# Tuning a Small Binder Against a Competence Regulator, One Round at a Time

The target is a TfoX/Sxy family transcriptional regulator of competence genes from Dyella; proteins of this family are best known for helping control when bacteria take up DNA. The chain used here may be only one domain of it.

Target sequence: MSAARQELEDAATHLGLAHELRFKPMFGGLFAYFAERPCAWIDAAGLALKVAPEQQAELLKIEGVTRFVHAEGAQPSRHYLRLPPALTRDTPVFAAWLERSLHAPQKKPARKRRP

The site combines greasy and charged surface. Met26, Phe31, Tyr33, Trp41 and Tyr80 lie in strands, while Phe27, Phe68 and His70 lie in loops. Around them sit positive charges, notably Lys24 and Lys50, and one negative charge, Glu36.

The binder is an 80-residue minibinder that meets this site with its first helix, a loop and its third helix.

Starting design: QEREREREAERQQRAFFRFLFQQFADAYAGNGETGNSFTFKTFKKYAKQRADFADFDDDDYYFFYQQFKAYVRRYYRRRQ

The two are predicted to dock like this:
């Protein structure tokens, strides 16, 4: 848990965004937030990154990346991908994926705001 | 003053999780199996009442719901 947290902090520092990163303990793990939006889940097994559907295929090609599964036999998460330690330890590489995940379009177009 | 606001926020979050835990436990005990009456819609209803989750989309709520359920089910399996 602490290694994955530190690796995320290092990636955020690499991007100059460490001040926007916050952590909340929940459900036996740690949720990471950027500007009040969930971005990652951290537990004893490592880190899962929230990734927009358009970017998932490329990340899933990397050895060790899998869809997060909340419990044995449960349906895999549609947006959270478990990242292997080899990826999260490589700060420049992890930072690049983190940056892409933070700038990805939301499900609905950002050009419309409902009052 | 800021630290007291933070401590209050932590207390409120713990109280909310305790409330959710009780709702799930009651449904689980009443069903005897899975807590099927504690649905995503019910979880989201309670979670949306909190400022902490104001900017969450449905995928965030669903992830939290599944994590919560997995956590509580692990707790009850150990009590067998």
């Amino acid at each position: 848990m602490s290694a994955a947290r530190q690796e995320l902090e290092d990636a955020a520092t690499h991007l100059g965004l460490a001040h926007e990163l916050r952590f909340k303990p929940m459900f036996g793990g740690l949720f990471a937030y950027f500007a009040e939006r969930p971005c990652a889940w951290i537990d004893a097994a490592g880190l899962a990154l929230k990734v927009a559907p358009e970017q998932q295929a490329e990340l899933l090609k990397i050895e060790g990346v899998t869809r997060f599964v909340h419990a044995e036999g449960a349906q895999p998460s549609r947006h959270y991908l478990r990242l292997p330690p080899a990826l999260t330890r490589d700060t420049p590489v992890f930072a690049a994926w983190l940056e892409r995940s933070l700038h990805a379009p939301q499900k609905k177009p950002a050009r419309k705001r409902r009052p | 003053q800021e630290r007291e606001r933070e401590r209050e926020a932590e207390r409120q979050q713990r109280a909310f999780f305790r409330f959710l835990f009780q709702q799930f436990a009651d449904a689980y005990a009443g069903n005897g199996e899975t807590g099927n009456s504690f649905t995503f819609k019910t979880f989201k209803k309670y979670a949306k009442q909190r400022a902490d989750f104001a900017d969450f989309d449905d995928d965030d709520y669903y992830f939290f719901y599944q994590q919560f359920k997995a956590y509580v089910r692990r707790y009850y399996r150990r009590r067998q």

In each round, one or more mutations are made to the best design so far, called the reference. A mutated design replaces the reference only if it is predicted to bind better. Both the structures and the effects on binding are computed estimates, and no experiment has tested them.

## The loop and the face of the third helix

The first round combines four mutations: Phe17Leu in the first helix, Phe56Trp in the loop, and Phe63Trp and Ala70Phe in the third helix. If they are introduced together, the predicted verdict for binding is impairment, so the reference stays. In the reference, Phe17 touches the target's Met26 and Phe27, Phe56 touches Tyr33 and Pro38, and Phe63 is surrounded by Phe31, Trp41, Phe68, His70 and Tyr80. Ala70 makes only slight contact with His70 and Ala71. The mutated design has no reliably modeled placement on the target. Three of the four changes add bulk, which may crowd the site, but the round cannot say which one matters.

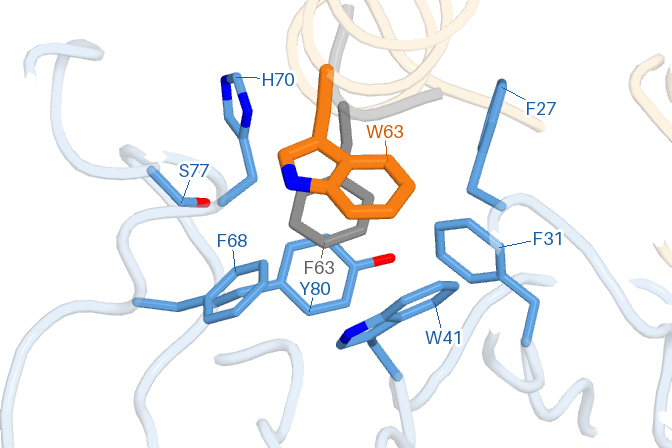
Close-up of Phe63Trp, with the old side chain in gray, the new one in orange and target residues including Trp41, Phe68 and Tyr80 in blue. In every panel, a dashed line is a polar contact in that particular model; the text follows the consensus of the predictions, so the two can differ.

The next round pairs Phe56Leu in the loop with Gln67Asn in the third helix. I'd call the pair neutral for binding the target, as a prediction, and the reference stays. Leu56 keeps Pro38 but gives up Tyr33, while its backbone gains a hydrogen bond to Lys108. Asn67 keeps the hydrogen bond to His70 and contact with Trp41, exchanging Phe68 for Phe27. Nearby, Phe63 loses His70. Gains and losses seem to offset each other, perhaps because each new side chain keeps the general character of the old one.

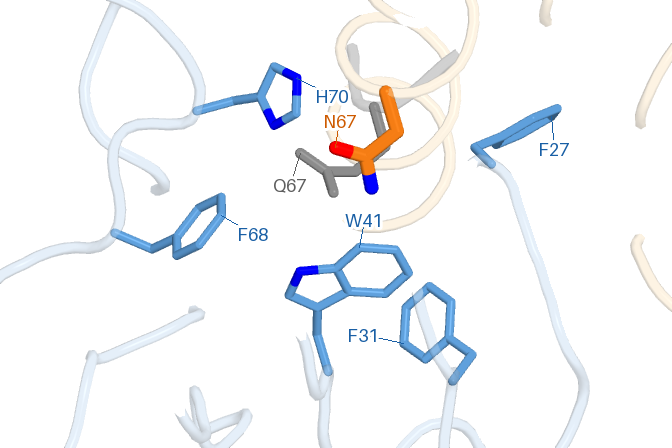
Close-up of Gln67Asn beside the target's Phe27, Trp41, Phe68 and His70.

Now take Gln66Leu alone, also in the third helix. If we introduce it, what the prediction shows is steady binding, and the reference stays. Gln66 rests against the target's His70, and Leu66 does the same. Polar or greasy, the side chain finds the same single partner, which suggests that this position is tolerant.

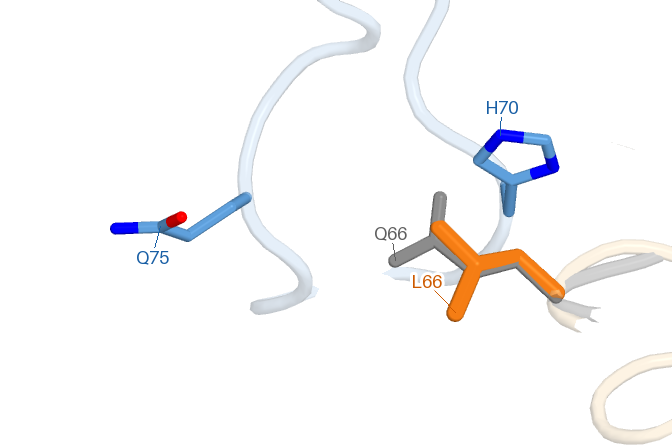
Close-up of Gln66Leu beside the target's His70 and Gln75.

Phe63Gln tests the middle of the third helix by itself. If it is introduced, the predicted verdict for binding is impairment; the reference keeps Phe63. That phenylalanine touches five target residues: Phe31, Trp41, Phe68, His70 and Tyr80. With glutamine, the model no longer commits to a placement. The likely reason is polarity: an amide is a poor substitute for a greasy ring among so many aromatic neighbors.

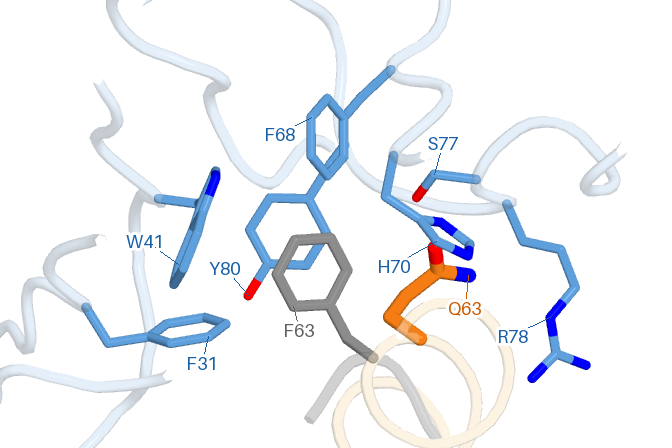
Close-up of Phe63Gln among target residues including Phe31, Trp41, Phe68 and Tyr80.

Another pair returns to the loop and the third helix: Phe56Tyr with Gln67Ile. I'd call it neutral for binding the target, again by prediction, so neither mutation is carried forward. Tyr56 keeps both Tyr33 and Pro38. Ile67 loses the hydrogen bond to His70 and its contact there, but keeps Trp41 and Phe68 and adds Phe27. The greasy contact may make up for the missing hydrogen bond, since isoleucine suits aromatic surroundings.

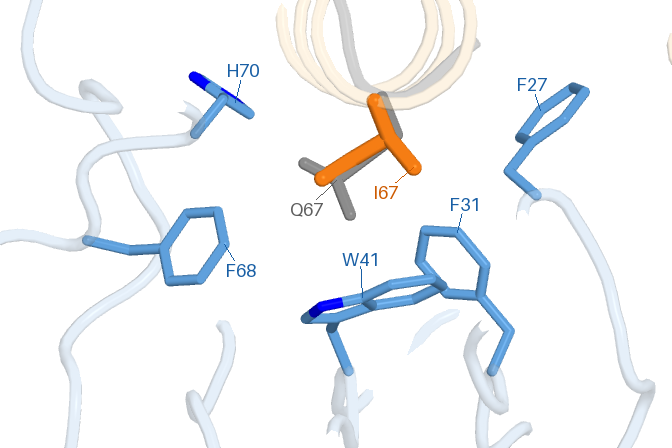
Close-up of Gln67Ile beside the target's Phe27, Trp41, Phe68 and His70.

## The third helix and its neighbors

Phe64Trp changes the residue right after Phe63. If we introduce it, what we should see, according to the model, is looser binding, and the reference keeps Phe64. The original ring touches the target's Met26, Phe27 and Phe31. Tryptophan is just as aromatic but larger, and its placement is not modeled with confidence. Size is therefore the natural suspect: there may be little spare room here.

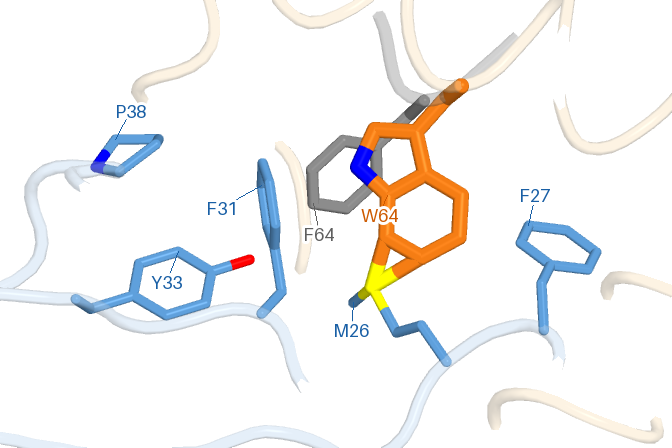
Close-up of Phe64Trp beside target residues including Met26, Phe27 and Phe31.

A broader round changes four positions in the third helix: Asp59Glu, Phe64Tyr, Gln66Leu and Gln67Trp. If they are introduced together, the predicted verdict for binding is impairment, and the reference is unchanged. In it, Asp59 hydrogen-bonds to His79, Phe64 covers Met26, Phe27 and Phe31, Gln66 touches His70, and Gln67 hydrogen-bonds to His70 while touching Trp41 and Phe68. None of these can be confirmed in the mutated design. Gln66Leu looks harmless by itself, so suspicion falls on the other three, perhaps on the large tryptophan, though nothing here separates them.

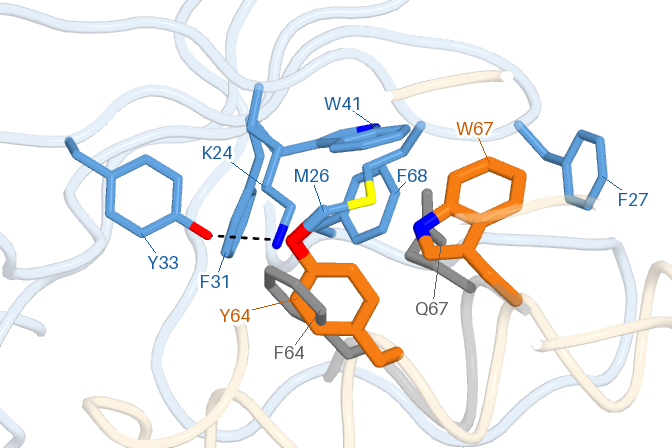
Close-up of Gln67Trp and Phe64Tyr beside target residues including Met26, Phe27, Phe31 and Trp41.

Next come Asp57Trp in the loop and Phe68Arg in the third helix. I'd call this pair a loser for binding the target, as far as the model can tell, so both original residues stay. Asp57 forms a salt bridge with the target's Lys50, and Phe68 rests on Phe27. Tryptophan has no charge to offer Lys50, and arginine brings a charge to a greasy contact. Either mismatch could account for the result, and the placement is too uncertain to choose between them.

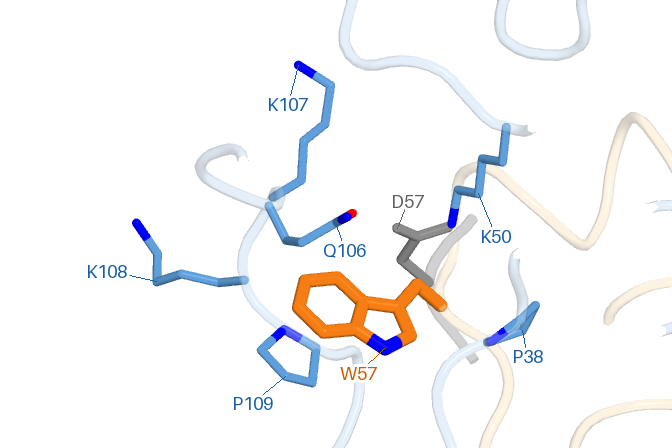
Close-up of Asp57Trp beside target residues including Lys50, Lys107 and Lys108.

Two prolines follow, Phe17Pro in the first helix and Phe63Pro in the third. If we introduce them, what we should see is looser binding, by the same kind of estimate, and the reference stays. Phe17 gives up its ring over Met26 and Phe27, and Phe63 gives up its ring among the target's aromatics. Proline also tends to disrupt helices, so the binder's own shape may suffer. The two effects cannot be told apart, nor can the two positions.

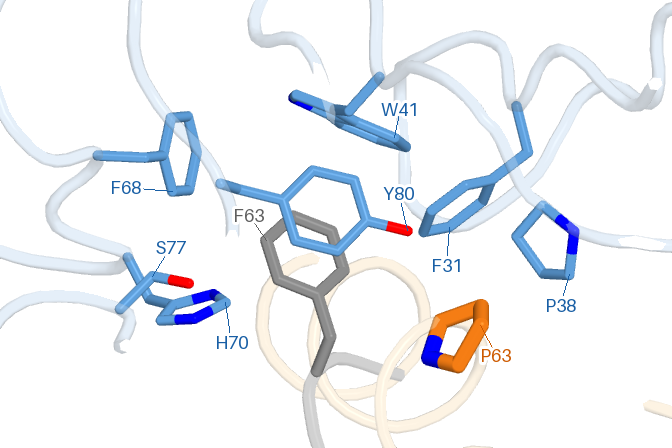
Close-up of Phe63Pro, laid onto the earlier design's pose, beside target residues including Phe31, Trp41, Phe68 and Tyr80.

## The charged loop and two helix positions

Asp55Lys reverses a charge in the loop. If it is introduced, the predicted verdict for binding is no change, and the reference keeps Asp55. The aspartate sits near the target's Glu36, two negative charges side by side. Lys55 makes contact with Glu36 instead, and Gln13 gains Lys24, but Phe56 loses Tyr33. Removing the repulsion looks sensible on paper, yet its benefit may be offset by that lost contact.

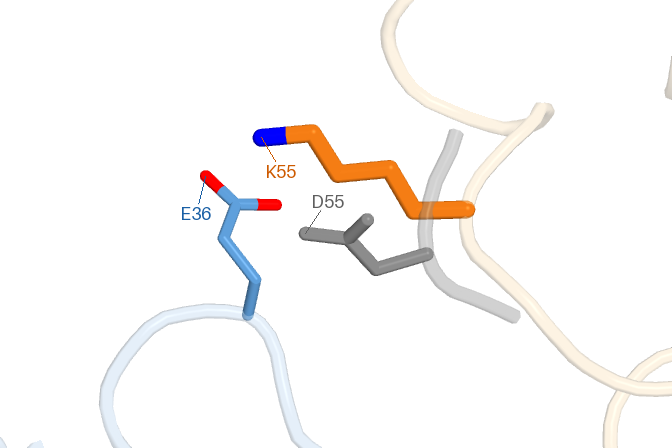
Close-up of Asp55Lys beside the target's Glu36.

Phe68Tyr is a small change in the third helix, adding one hydroxyl group to the ring. I'd call it a loser for binding the target, on the computed evidence, so Phe68 stays. The phenylalanine rests on the target's Phe27, and with tyrosine that contact is no longer modeled reliably. The added polar group may be unwelcome against a greasy ring, though this is a lot to ask of one hydroxyl.

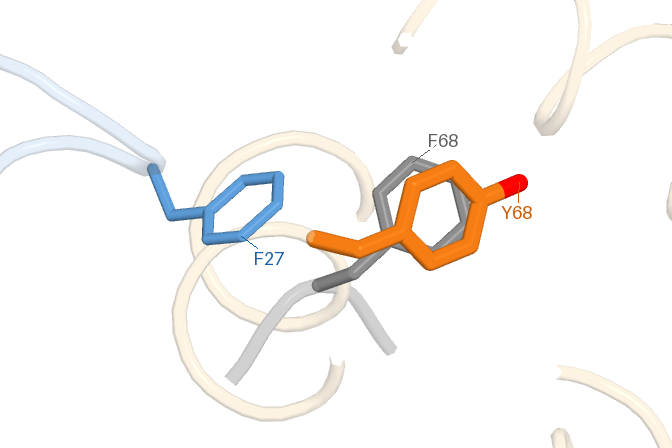
Close-up of Phe68Tyr, laid onto the earlier design's pose, beside the target's Phe27.

Phe63Leu returns to the center of the third helix. If we introduce it, what the model expects is steady binding, and the reference still keeps phenylalanine. Leu63 touches the same five residues: Phe31, Trp41, Phe68, His70 and Tyr80. Around it, Asp59 swaps its hydrogen bond to His79 for bonds to Ser77 and the backbone of Arg78, Tyr62 gains His70, Phe64 loses Phe31, and Gln67 loses Phe68. Leucine is greasy like phenylalanine, which may be why it can stand in where glutamine cannot.

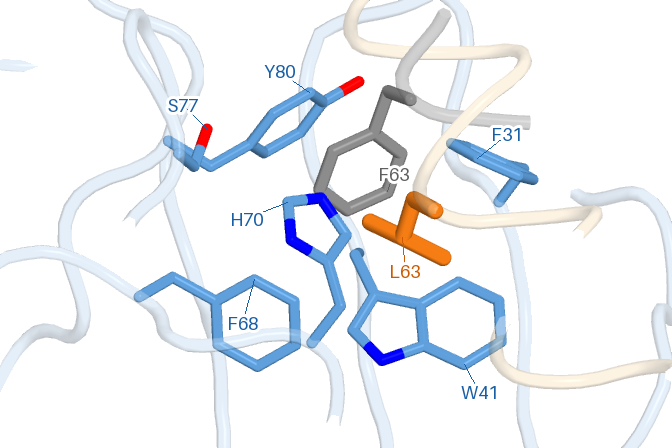
Close-up of Phe63Leu among target residues including Phe31, Trp41, Phe68 and Tyr80.

Asp59Glu and Phe63Trp come together, both in the third helix. If they are introduced, the predicted verdict for binding is impairment, and neither is kept. The reference has Asp59 hydrogen-bonded to the target's His79 and Phe63 settled among the aromatics, but the mutated design has no dependable placement. Both new side chains are larger than the ones they replace, so crowding is a fair guess, with the blame unassigned.

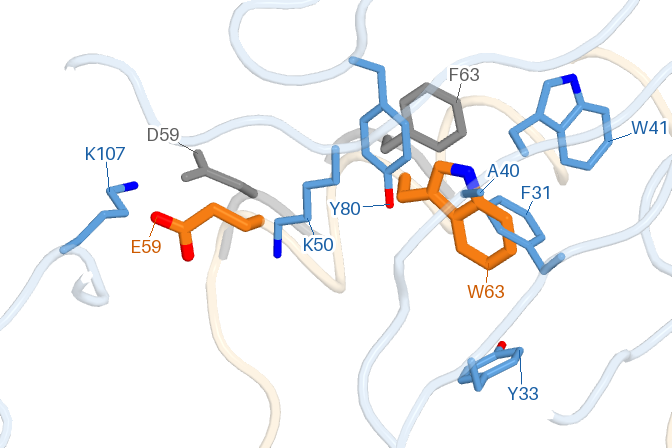
Close-up of Phe63Trp and Asp59Glu, laid onto the earlier design's pose, beside target residues including Phe31, Trp41, Lys50 and Tyr80.

## The first helix and the far end of the third

Phe17Val in the first helix is paired with Phe68Met in the third. I'd call the pair a winner for binding the target, in prediction, and both mutations become part of the reference. Val17 still touches the target's Met26 and Phe27, and Met68 still touches Phe27. Gln13 gains Lys24, while Phe53 loses Met26. Both replacements are greasy but not aromatic, and may simply fit more easily. The contacts hardly change, so they explain the gain only in part, and the two mutations share the credit.

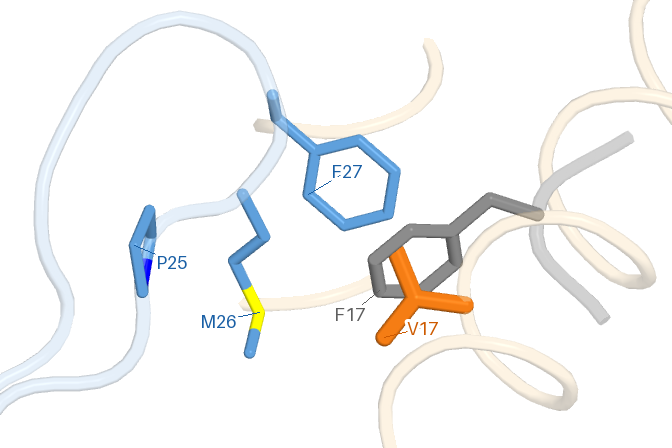
Close-up of Phe17Val beside the target's Pro25, Met26 and Phe27.

Building on that design, four mutations arrive at once: Gln13His in the first helix, Asp57Glu in the loop, and Tyr71Ala and Arg73Ala in the third helix. If we introduce them, what we should see is tighter binding, again as a prediction, and all four join the reference. His13 keeps Lys24, adds Pro25 and hydrogen-bonds to Pro25's backbone. Glu57 preserves the salt bridge with Lys50. Ala71 keeps Phe27 but drops Gly28, and position 73 has no steady target contact before or after. Elsewhere, Asp52 gains a salt bridge with Lys24 and Phe53 regains Met26, while Phe64 loses Phe27. The added polar and charged contacts near Lys24 are a plausible source of the gain, but the four mutations are not separated.

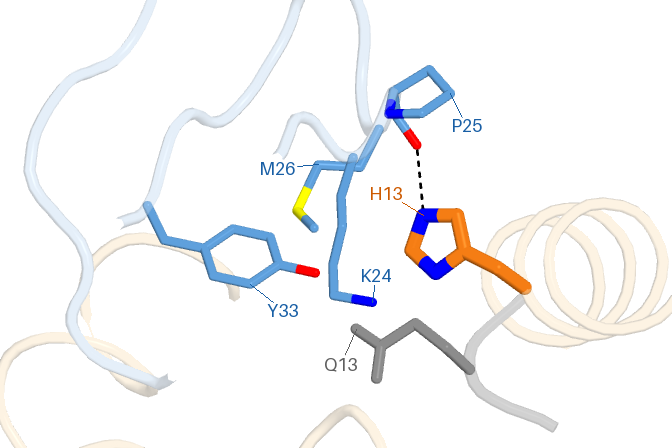
Close-up of Gln13His beside the target's Lys24, Pro25, Met26 and Tyr33.

## The loop charge and the center of the third helix

The next four are Glu57Lys in the loop, with Phe63Ser, Met68Asn and Ala71Gly in the third helix. If they are introduced together, the predicted verdict for binding is severe impairment, and the reference stays intact. Its Glu57 pairs with the target's Lys50, Phe63 touches Trp41, Phe68, His70 and Tyr80, and Met68 and Ala71 both touch Phe27. The mutations put a positive charge near Lys50 and remove greasy surface at the other three positions. Any of these could hurt, and with no trustworthy placement the damage cannot be divided among them.

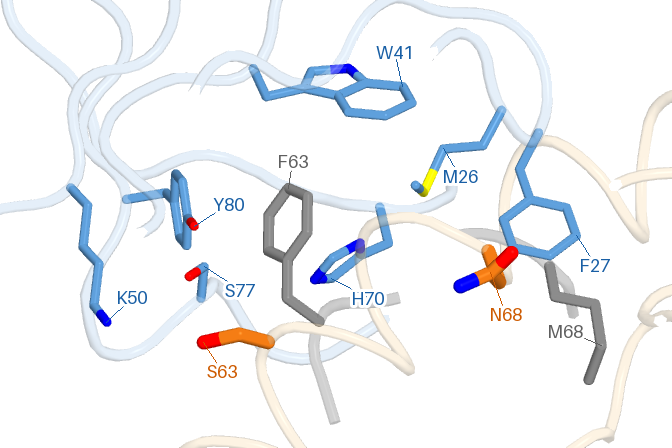
Close-up of Phe63Ser and Met68Asn, laid onto the earlier design's pose, beside target residues including Phe27, Trp41, Lys50 and Tyr80.

Phe63Asn changes that central position alone. I'd call it a heavy loser for binding the target, in the model's estimate, and Phe63 remains. The ring's contacts with Trp41, Phe68, His70 and Tyr80 are no longer modeled with any confidence. Asparagine is small and polar, a poor match for these mostly aromatic surroundings, which fits the earlier result with glutamine.

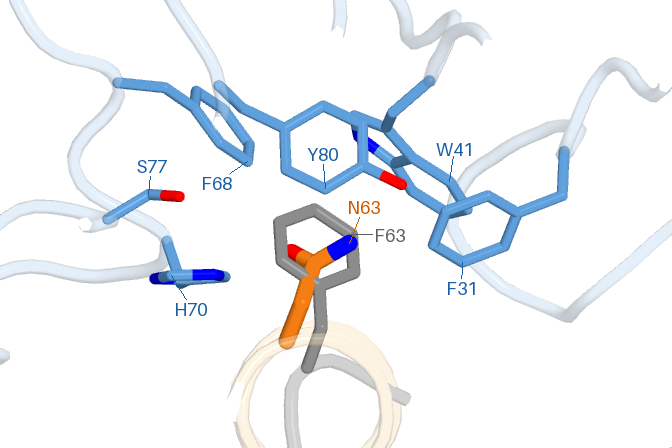
Close-up of Phe63Asn among target residues including Trp41, Phe68, His70 and Tyr80.

Phe64Gln puts the same kind of polar side chain one position along the helix. If we introduce it, what we should see is tighter binding, by prediction, and Gln64 enters the reference. Like the phenylalanine before it, Gln64 touches the target's Met26 and Phe31. Arg14 gains Pro25, and both Phe56 and Asp60 gain Phe31, while Ala71 loses Phe27. Glutamine is slimmer than an aromatic ring, which may let its neighbors come closer to the target.

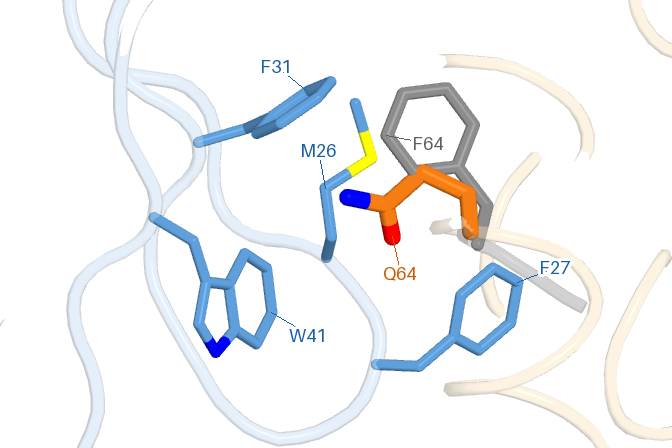
Close-up of Phe64Gln beside the target's Met26, Phe27, Phe31 and Trp41.

This design, with His13, Val17, Glu57, Gln64, Met68, Ala71 and Ala73, is the overall best, and it is predicted to bind far better than the starting design.

Best design: QEREREREAERQHRAFVRFLFQQFADAYAGNGETGNSFTFKTFKKYAKQRADFADFEDDDYYFQYQQMKAAVARYYRRRQ

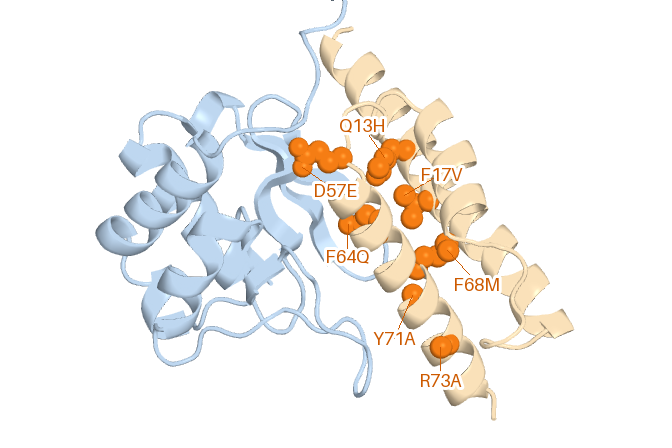
The whole final complex, with the target in pale blue, the binder in pale orange and the side chains that differ from the start shown as orange spheres.

## What this target wants from a binder

The predictions favor a greasy center. Position 63, among the target's Trp41, Phe68, His70 and Tyr80, should hold phenylalanine or leucine. Glutamine and asparagine each fail there alone. Serine, proline and tryptophan appear only in losing combinations, so the case against them is weaker.

Next to it, position 64 follows a different rule. Glutamine is favored against Met26 and Phe31, and tryptophan is disfavored; tyrosine is seen only in a losing group.

Around Phe27, the predictions favor modest greasy side chains: valine at 17 and methionine at 68, which win as a pair. Tyrosine at 68 is best avoided, and arginine and asparagine there are suspect.

At the charged edge, an acid at position 57 suits Lys50. Tryptophan and lysine there occur only in losing combinations. Histidine at 13 and aspartate at 52 serve the area around Lys24 and Pro25, although histidine's own share of the gain is unproven. Aspartate at 59, which meets His79, is the safer choice, since glutamate appears only in losing groups.

Other positions are more forgiving. Position 66 accepts glutamine or leucine. Position 67 appears to accept glutamine, asparagine or isoleucine, and position 56 phenylalanine, leucine or tyrosine, though those swaps were tested in pairs. Reversing the charge at 55 brings no predicted gain, even beside Glu36.

The broad lesson is to match each side chain to its immediate surroundings: greasy in the aromatic center, acidic beside the lysines, and no bulkier than the space seems to allow.